The target is acyl carrier protein from Bacteroidia.

Target sequence: MITLNEFVAKFASEFDETPVEKFTPSTVYKELDEWGSLTALSIISMIDEEFDKFLTGADLRSVSTIEELYGLIQTK

Starting antibody Fv, numbered sequentially along each chain: VH: QVQLLESGGKLVKPGGSLRLSCAASGFTLSDYSMIWIRQAPGKGLEWISYISQRGTVAIYADSLMGRFTISRDNAKNSLYLQMNSLRTEDTAVYYCARNEPFVTPGGHLALPWAHWGQGTLVTVSS VL: DIVMTQSPLSLPVTPGEPASISCRSSQSVQFKKNVSFLEWYLQKPGQSPQLLIYLASNRASGVPDRFSGSGSGTDFTLKISRVEAEDAGVYYCMQNLKNPLTFGGGTKVEIK

This is the structural model for those sequences.
């Protein structure tokens, strides 16, 4: 499995307009200006591809930070 | 300036326990992920454990067999390594390290381990 | 685990001459095209490791331009164009792509 540092990099790569320096493990992703249904779907797809795990919108709403999302993935 | 200072290393008998500390100064620890790395005398570097900024993710080398616990107290600007059931093979200098965000000219984010403490020596011997 | 293999194990160098250190990973450490999570560290005698290179080819802050990294996927090289006395120490590569983080065995550079 990839590291949290790698996961942060993969997460950031799904965004087109957000500067990469806004992405750290403690970033509250739902507060990013670019966060929305398209980026949420991109994140779900990336997680399926990288971890072979299917997350839902409810899963994304259940946590706040990128590191919390990474931890949630590990439980699935 | 950015400084990390490990402490708590000493001589311990096999089967014993020891807690190492890593005190951060010149920066706010909660802004960074942290790792512990060790180096047995005359040997190379071995990663031990990782902890995320808020401590919600902790990852360990499988070789530790659940004997070590990484933790942080961001209010005290400190990182810890609790070591239990110590073995002679755990004899090493233990380092803490902080990541550093870098962005390449091509716009790629990296979080390499740019800052290391000076290390603290743990000796496990009868 | 991704095994990192360095060569040579020891590298005696005359001051002013170039040096080249190889690192090979048992699996690709490539994140995407032209981006590999491969780092180089120098541990000078009696000191803790210091970061030289990240993402295979990018110098960390304050690292002299005589140091350069190259390679992708599984094969990586660190070059020192003109070795100086202060460059003596043990060089380690490390992959930061997959858990567990793994280091190469080290290359000891000695100044003759």
């Amino acid at each position: 499995m990839i590291t949290l540092n790698e996961f942060v990099a993969k997460f950031a790569s799904e965004f087109d307009e957000t500067p990469v320096e806004k992405f750290t493990p403690s970033t509250v992703y739902k507060e990013l200006d670019e966060w929305g249904s398209l980026t949420a779907l991109s994140i779900i797809s990336m997680i399926d591809e990288e971890f072979d795990k299917f997350l839902t919108g409810a899963d994304l709403r259940s946590v706040s930070t990128i590191e919390e999302l990474y931890g949630l993935i590990q439980t699935k | 300036q950015v400084q990390l200072l490990e402490s708590g290393g000493k001589l311990v008998k096999p089967g014993g326990s020891l807690r190492l500390s890593c005190a951060a100064s010149g920066f706010t620890l909660s802004d960074y992920s942290m790792i512990w790395i060790r180096q047995a005398p005359g040997k190379g570097l071995e990663w031990i454990s990782y902890i995320s900024q808020r401590g919600t993710v902790a990852i360990y080398a499988d070789s530790l067999m659940g004997r070590f616990t990484i933790s942080r107290d961001n209010a005290k600007n400190s990182l810890y390594l609790q070591m239990n059931s110590l073995r002679t093979e755990d004899t090493a200098v233990y380092y803490c390290a902080r990541n550093e965000p870098f962005v390449t000219p091509g716009g790629h984010l990296a979080l390499p381990w740019a800052h290391w403490g000076q290390g603290t020596l743990v000796t496990v011997s009868s | 685990d991704i095994v990192m293999t360095q060569s040579p194990l020891s590298l005696p160098v005359t001051p002013g001459e170039p040096a080249s250190i190889s690192c090979r990973s048992s699996q690709s450490v490539q994140f995407k095209k032209n981006v590999s999570f491969l780092e180089w560290y120098l541990q000078k005698p009696g000191q803790s490791p210091q970061l030289l290179i990240y993402l295979a080819s990018n110098r960390a802050s304050g690292v002299p331009d005589r140091f350069s990294g190259s390679g992708s996927g599984t094969d990586f090289t660190l070059k020192i164009s003109r070795v100086e006395a202060e460059d003596a120490g043990v060089y380690y590569c490390m992959q930061n792509l997959k858990n567990p983080l793994t280091f190469g065995g080290g290359t000891k550079v000695e100044i003759k």

Every structure and every verdict on binding here comes from computation, and none from experiment.

The first step is L:F37K (L: and H: mark the antibody's light and heavy chains; target residues have no prefix). Its predicted outcome for engagement of the target is a loss. In CDR-L1, the phenylalanine rests against E6 on the target's first helix. Lysine might seem a natural partner for that glutamate, but the variant cannot be placed reliably, so its contacts are unknown. The starting design remains the parent sequence.

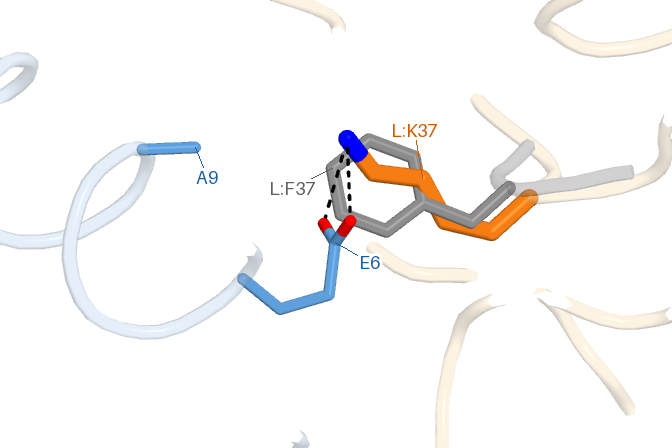
L:F37K beside E6 and A9, with the old side chain in gray, the new one in orange and target residues in blue. These views use one predicted model apiece and draw its polar contacts as dashes; a bond that most other predictions lack is treated as absent in the text.

With H:T56I, the modelled complex seems about as tightly bound. This CDR-H2 threonine hydrogen-bonds to E67 and leans on E68, whereas isoleucine lies against both. Added packing may offset the missing bond. The swap is not kept.

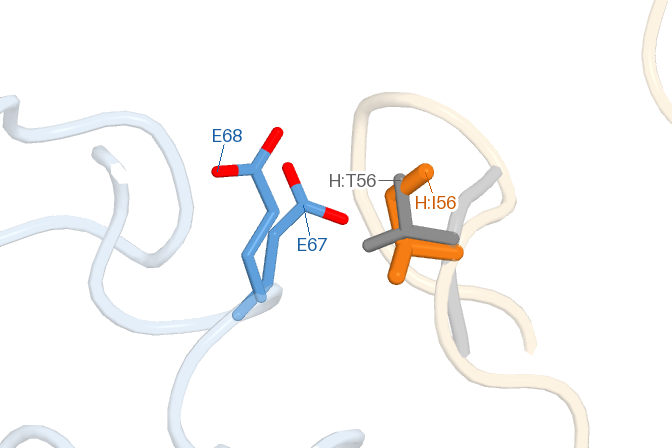
H:T56I with target residues E67 and E68.

For H:N99M, the prediction is an improvement. The CDR-H3 asparagine only grazes N5, while the longer, nonpolar methionine reaches L4, a plausible hydrophobic gain. The pose also adjusts. Hydrogen bonds to E67 form from H:S33 and H:Y50 and disappear from H:S52 and the H:R54 backbone, while H:P101 meets T24 and H:Q53 leaves P25. This becomes the parent sequence.

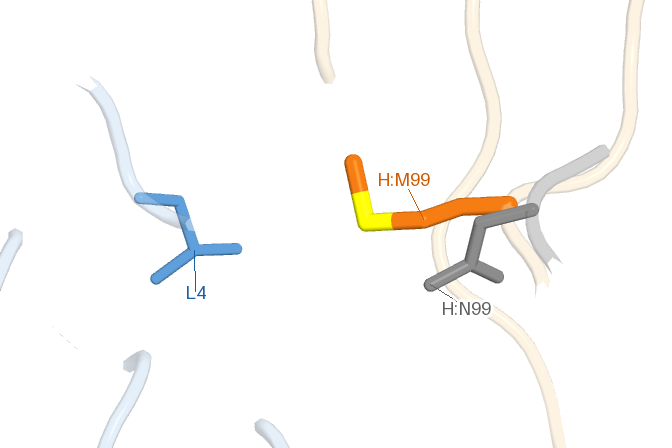
H:N99M near L4, with the old binder laid onto the new pose.

The next step pairs H:Q53I with L:K98Q, and predicted engagement improves. In CDR-H2, isoleucine keeps the glutamine's packing on S26 and its backbone hydrogen bond to E67. In CDR-L3, either residue merely brushes M1, I2 and T3. These contacts do not explain the gain, and neither swap can be credited alone. Both are carried forward.

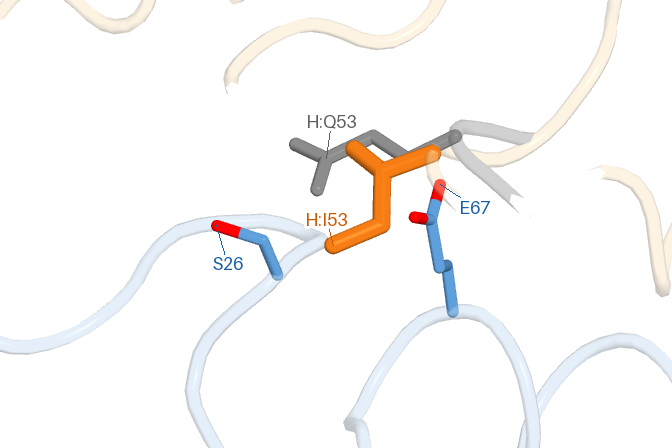
H:Q53I with target residues S26 and E67.

With H:S33G and H:R54K, the complex is expected to be more loosely bound. Lysine preserves the salt bridge that the CDR-H2 arginine makes with E68, and H:I53 gains packing on E67. Glycine, however, removes the CDR-H1 hydroxyl that bonds to E67. That is the more visible cost, though the pairing leaves the cause open. Both swaps are dropped.

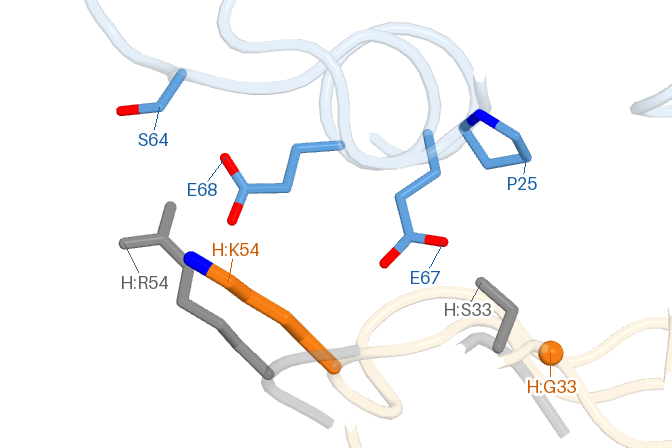
H:S33G and H:R54K with P25, S64, E67 and E68.

H:G107W is a large predicted setback. The CDR-H3 glycine scarcely reaches V20, and tryptophan covers both V20 and E21. H:I53 again meets E67, but H:M99 comes off L4. The bulky ring may distort the loop, buying peripheral contact at the expense of a more useful one. Glycine stays.

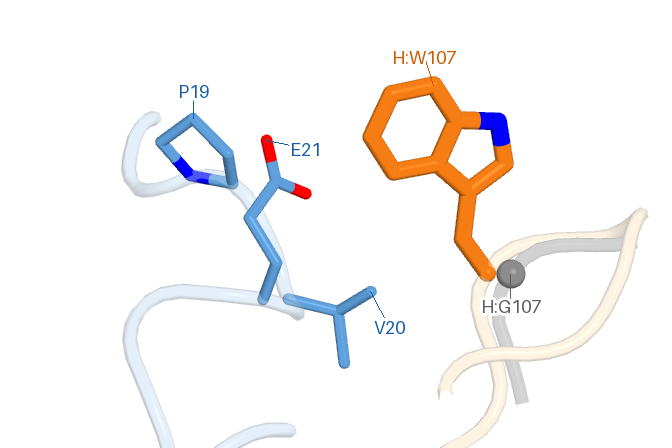
H:G107W with P19, V20 and E21.

The computed outcome of L:L97T with L:N99E is essentially no change. Both CDR-L3 positions keep their backbone-to-backbone hydrogen bonds, 97 with T3 and 99 with M1. Threonine trades leucine's packing on E6 for a hydrogen bond. Glutamate still bonds to Y70 but gives up asparagine's packing on M1 and bond to the I2 backbone. The main-chain pairing may be what lets these side chains vary. The parent sequence is unchanged.

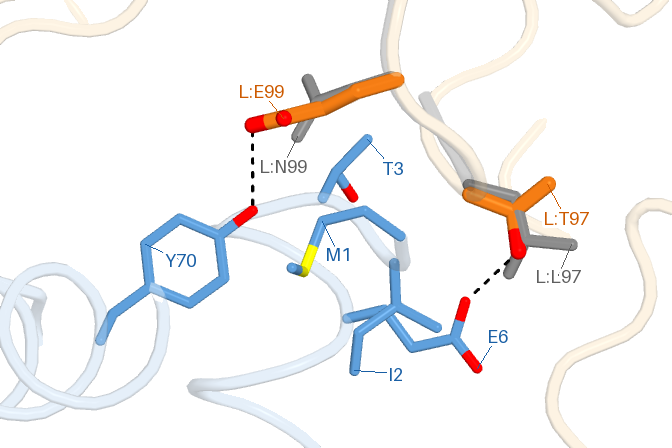
L:L97T and L:N99E with M1, I2, T3, E6 and Y70.

With H:A110P and L:F37Y, predicted binding is far looser. In the parent sequence, the CDR-H3 alanine lightly touches N5 and the phenylalanine lies across N5 and E6. The variant has no trustworthy pose. Proline could constrain the loop, or tyrosine's hydroxyl could crowd the helix, but the two cannot be separated. Neither is kept.

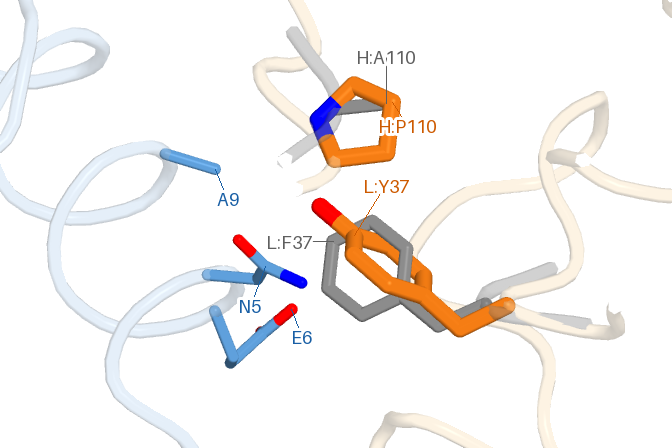
H:A110P and L:F37Y with N5, E6 and A9.

L:N96S is computed to be neutral. This CDR-L3 asparagine packs against and hydrogen-bonds to N5. Serine loses that contact but retains the backbone hydrogen bond to T3, suggesting that the N5 contact is dispensable here. The parent sequence keeps asparagine.

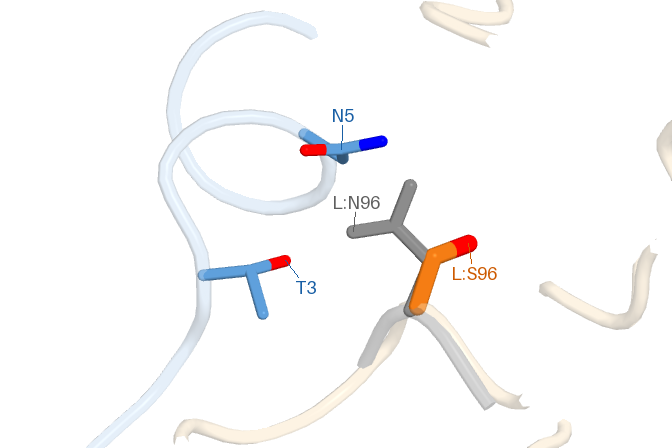
L:N96S with T3 and N5.

The predicted outcome of H:S52N is a large loss. Both serine and asparagine sit against E67 from CDR-H2, so little changes locally. Farther away, H:M99 loses L4 and H:V103 loses V20. One reading is that space beside E67 is tight, and a slightly larger side chain shifts the whole heavy chain. Serine stays.

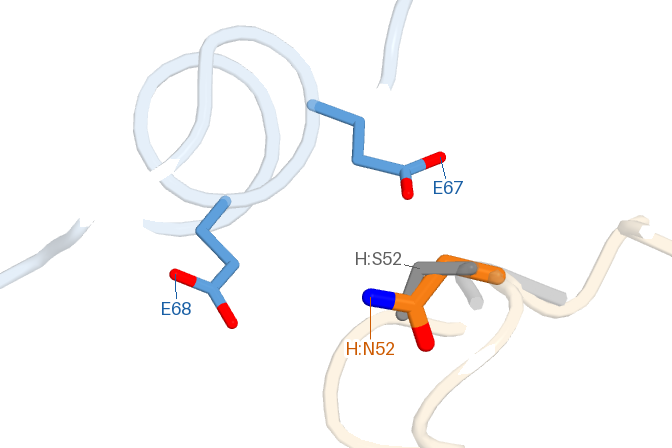
H:S52N with E67 and E68.

With L:L97K, the modelled complex seems more tightly bound. Lysine keeps leucine's backbone pairing with T3 and its packing on E6, then adds a salt bridge to E6. Its hydrocarbon stem and charged tip probably supply both things this glutamate can use, whereas the earlier threonine traded one contact for another. The swap joins the parent sequence.

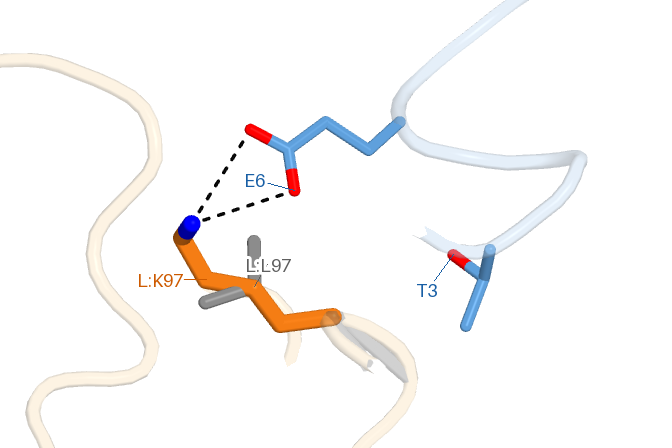
L:L97K with T3 and E6.

For H:A110L, the prediction is a severe setback. Where alanine just grazes N5, leucine reaches P25 and its backbone bonds to N5, while H:H108 and H:L109 pick up T24 and N5. But the pose shifts: H:S33 and H:I53 lose their hydrogen bonds to E67, and H:I53 leaves S26. The extra bulk seems to lever the heavy chain away from E67, and alanine is retained.

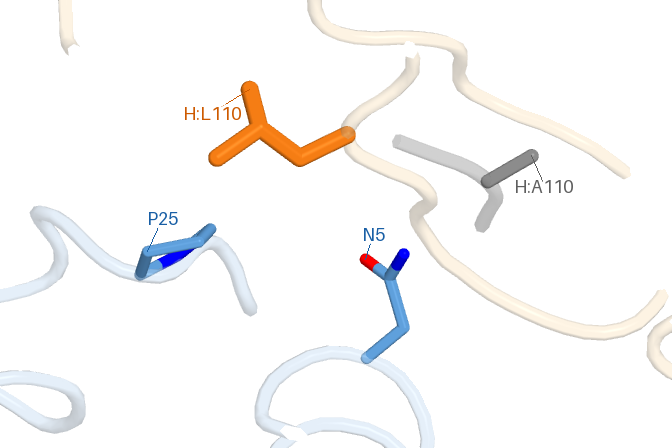
H:A110L with N5 and P25, the old binder laid onto the new pose.

L:F31Y with L:F37L lowers predicted engagement. At CDR-L1 position 31, tyrosine keeps the ring's packing on E6, A9 and K10 and adds a hydrogen bond to the A9 backbone. At 37, leucine holds E6 but not N5, and L:N96 also loses its bond to N5. Reduced coverage of the helix is a possible cause, though neither swap is isolated. Both are discarded.

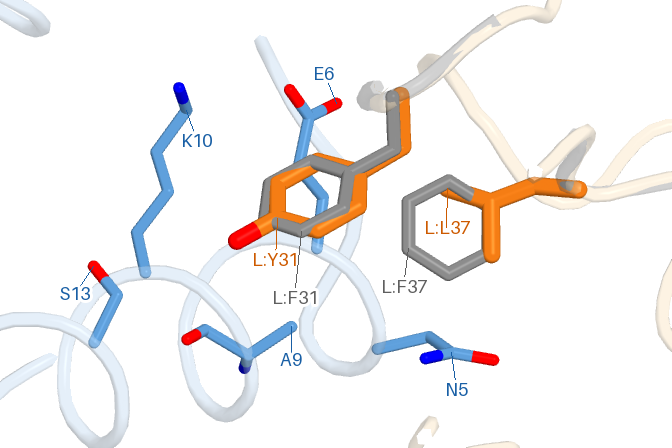
L:F31Y and L:F37L with N5, E6, A9, K10 and S13.

With H:P101H and H:W113Y, the complex is expected to bind more tightly. The CDR-H3 proline rests on T24. Histidine keeps that contact, extends to E21 and hydrogen-bonds to the F23 backbone, and such a polar ring suits a loop with exposed main chain. Elsewhere, H:L109 gains A9 and L:L101 leaves T3. Neither residue at 113 holds steady contact with the target, but an indirect contribution remains possible. Both swaps enter the parent sequence.

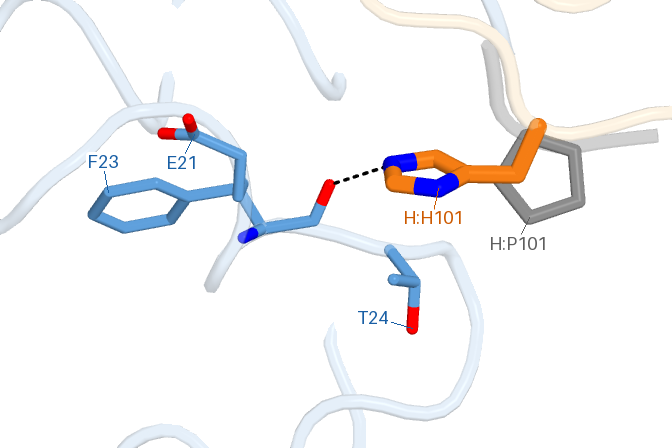
H:P101H with E21, F23 and T24.

H:V103I with L:Q98Y is a large computed setback. Isoleucine in CDR-H3 adds V20 to valine's contact with E21, and tyrosine settles on I2, which glutamine only brushes. Meanwhile H:L111 loses L4. As with H:G107W, added bulk at the edges coincides with lost packing on L4, although either swap could be responsible. The parent sequence stands.

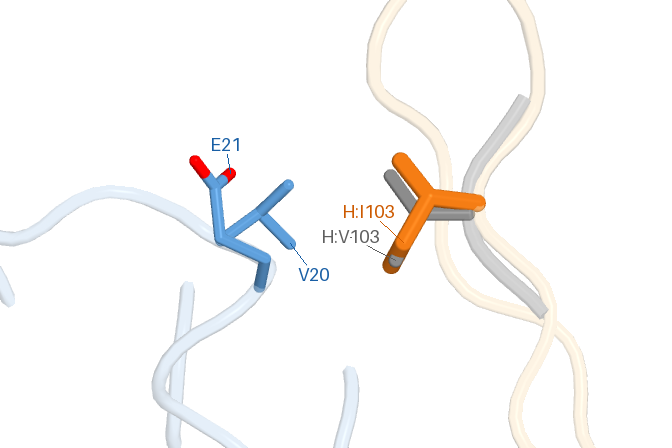
H:V103I with V20 and E21.

The predicted outcome of H:V57A with L:F31W is little or no change. Alanine in CDR-H2 nearly loses valine's contact with G71. Tryptophan keeps A9 and K10 but exchanges E6 for S13. Both swaps may be tolerated, or their effects may cancel. Neither is carried forward.

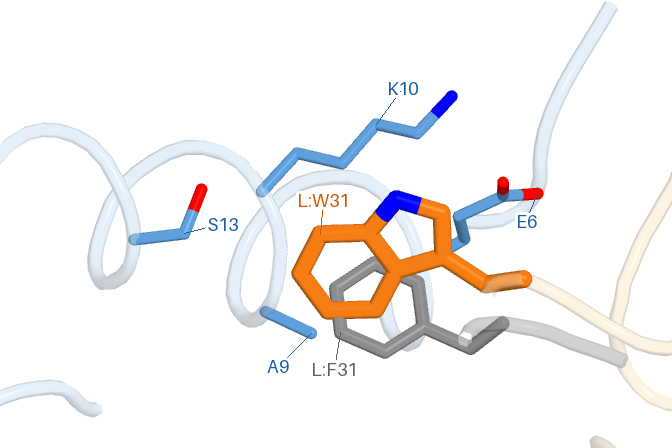
L:F31W with E6, A9, K10 and S13.

With L:N96G and L:Q98H, the modelled complex seems much more loosely bound. Glycine retains the backbone bond to T3 but loses asparagine's side-chain contacts with T3 and N5. Histidine, like glutamine, hardly meets M1, I2 or T3. CDR-H3 also suffers, as H:H101 and H:L111 lose their bonds to F23 and N5, and H:L109 leaves A9. Since serine was tolerated at 96, glycine's flexibility or the ring at 98 may matter more than the missing amide. Both are dropped.

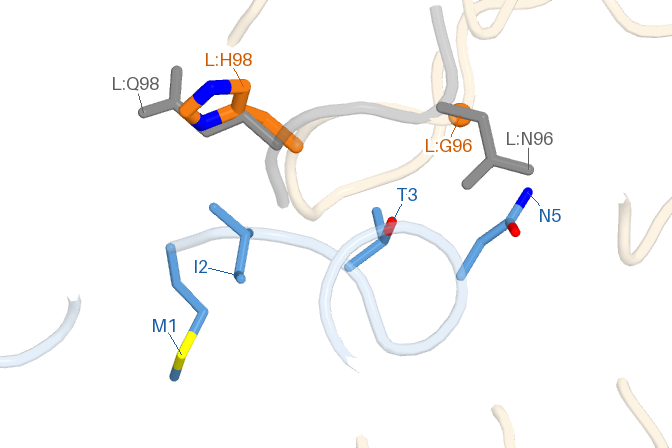
L:N96G and L:Q98H with M1, I2, T3 and N5.

For H:S33T, the prediction is neutral. Threonine keeps serine's hydrogen bond to E67, consistent with the hydroxyl being the useful feature. H:Y50 loses its own bond to E67 but gains packing on Y70, and H:H101 packs against F23. Serine is retained.

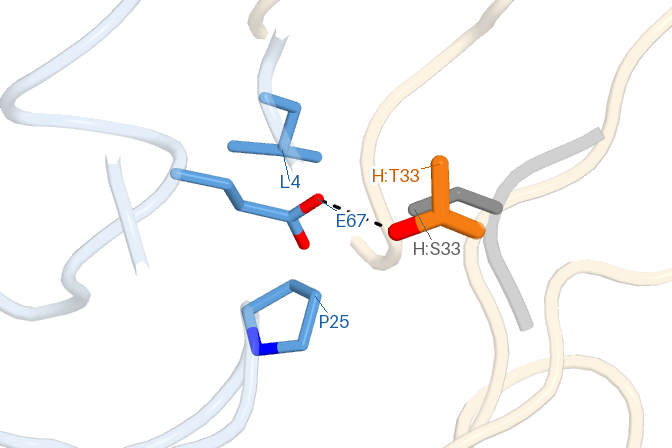
H:S33T with L4, P25 and E67.

The best design overall carries H:Q53I, H:N99M, H:P101H, H:W113Y, L:L97K and L:K98Q. It is predicted to bind far better than the starting design, and its interface is modelled with confidence.

Final sequence: VH: QVQLLESGGKLVKPGGSLRLSCAASGFTLSDYSMIWIRQAPGKGLEWISYISIRGTVAIYADSLMGRFTISRDNAKNSLYLQMNSLRTEDTAVYYCARMEHFVTPGGHLALPYAHWGQGTLVTVSS VL: DIVMTQSPLSLPVTPGEPASISCRSSQSVQFKKNVSFLEWYLQKPGQSPQLLIYLASNRASGVPDRFSGSGSGTDFTLKISRVEAEDAGVYYCMQNKQNPLTFGGGTKVEIK

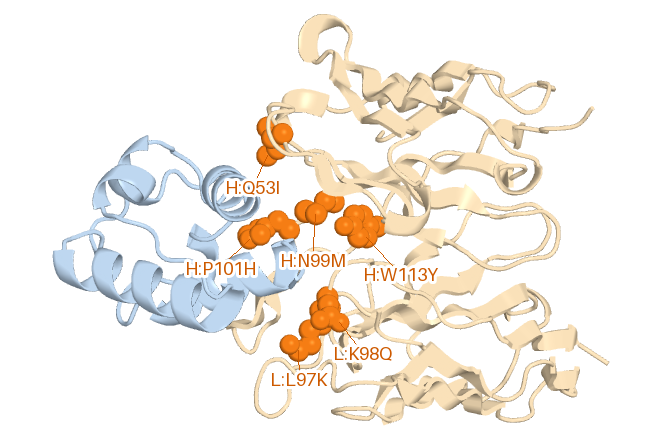
The whole final complex, with the target in pale blue, the binder in pale orange and side chains that differ from the start as orange spheres.

On this target, the predictions favor a binder that holds both the first helix and the acidic pair E67 and E68. L4 suits nonpolar partners, H:M99 and H:L111, while aromatic rings at L:31 and L:37 cover N5, E6, A9 and K10. E6 favors a lysine at L:97, where the CDR-L3 backbone also pairs with the target's N terminus. E67 takes hydroxyls from H:S33 and H:Y50 with a small serine alongside at H:52, and E68 meets a positive charge at H:54. Histidine at H:101 fits the stretch from E21 to T24, though it was tried only with H:W113Y.

The predictions argue against enlarging H:S52, H:G107 or H:A110. They also counsel caution over replacing L:F37 or putting a ring at L:98, though most of that evidence comes from paired swaps. Above all, they disfavor new contacts that come at the cost of packing on L4 or of the hydrogen-bond network around E67.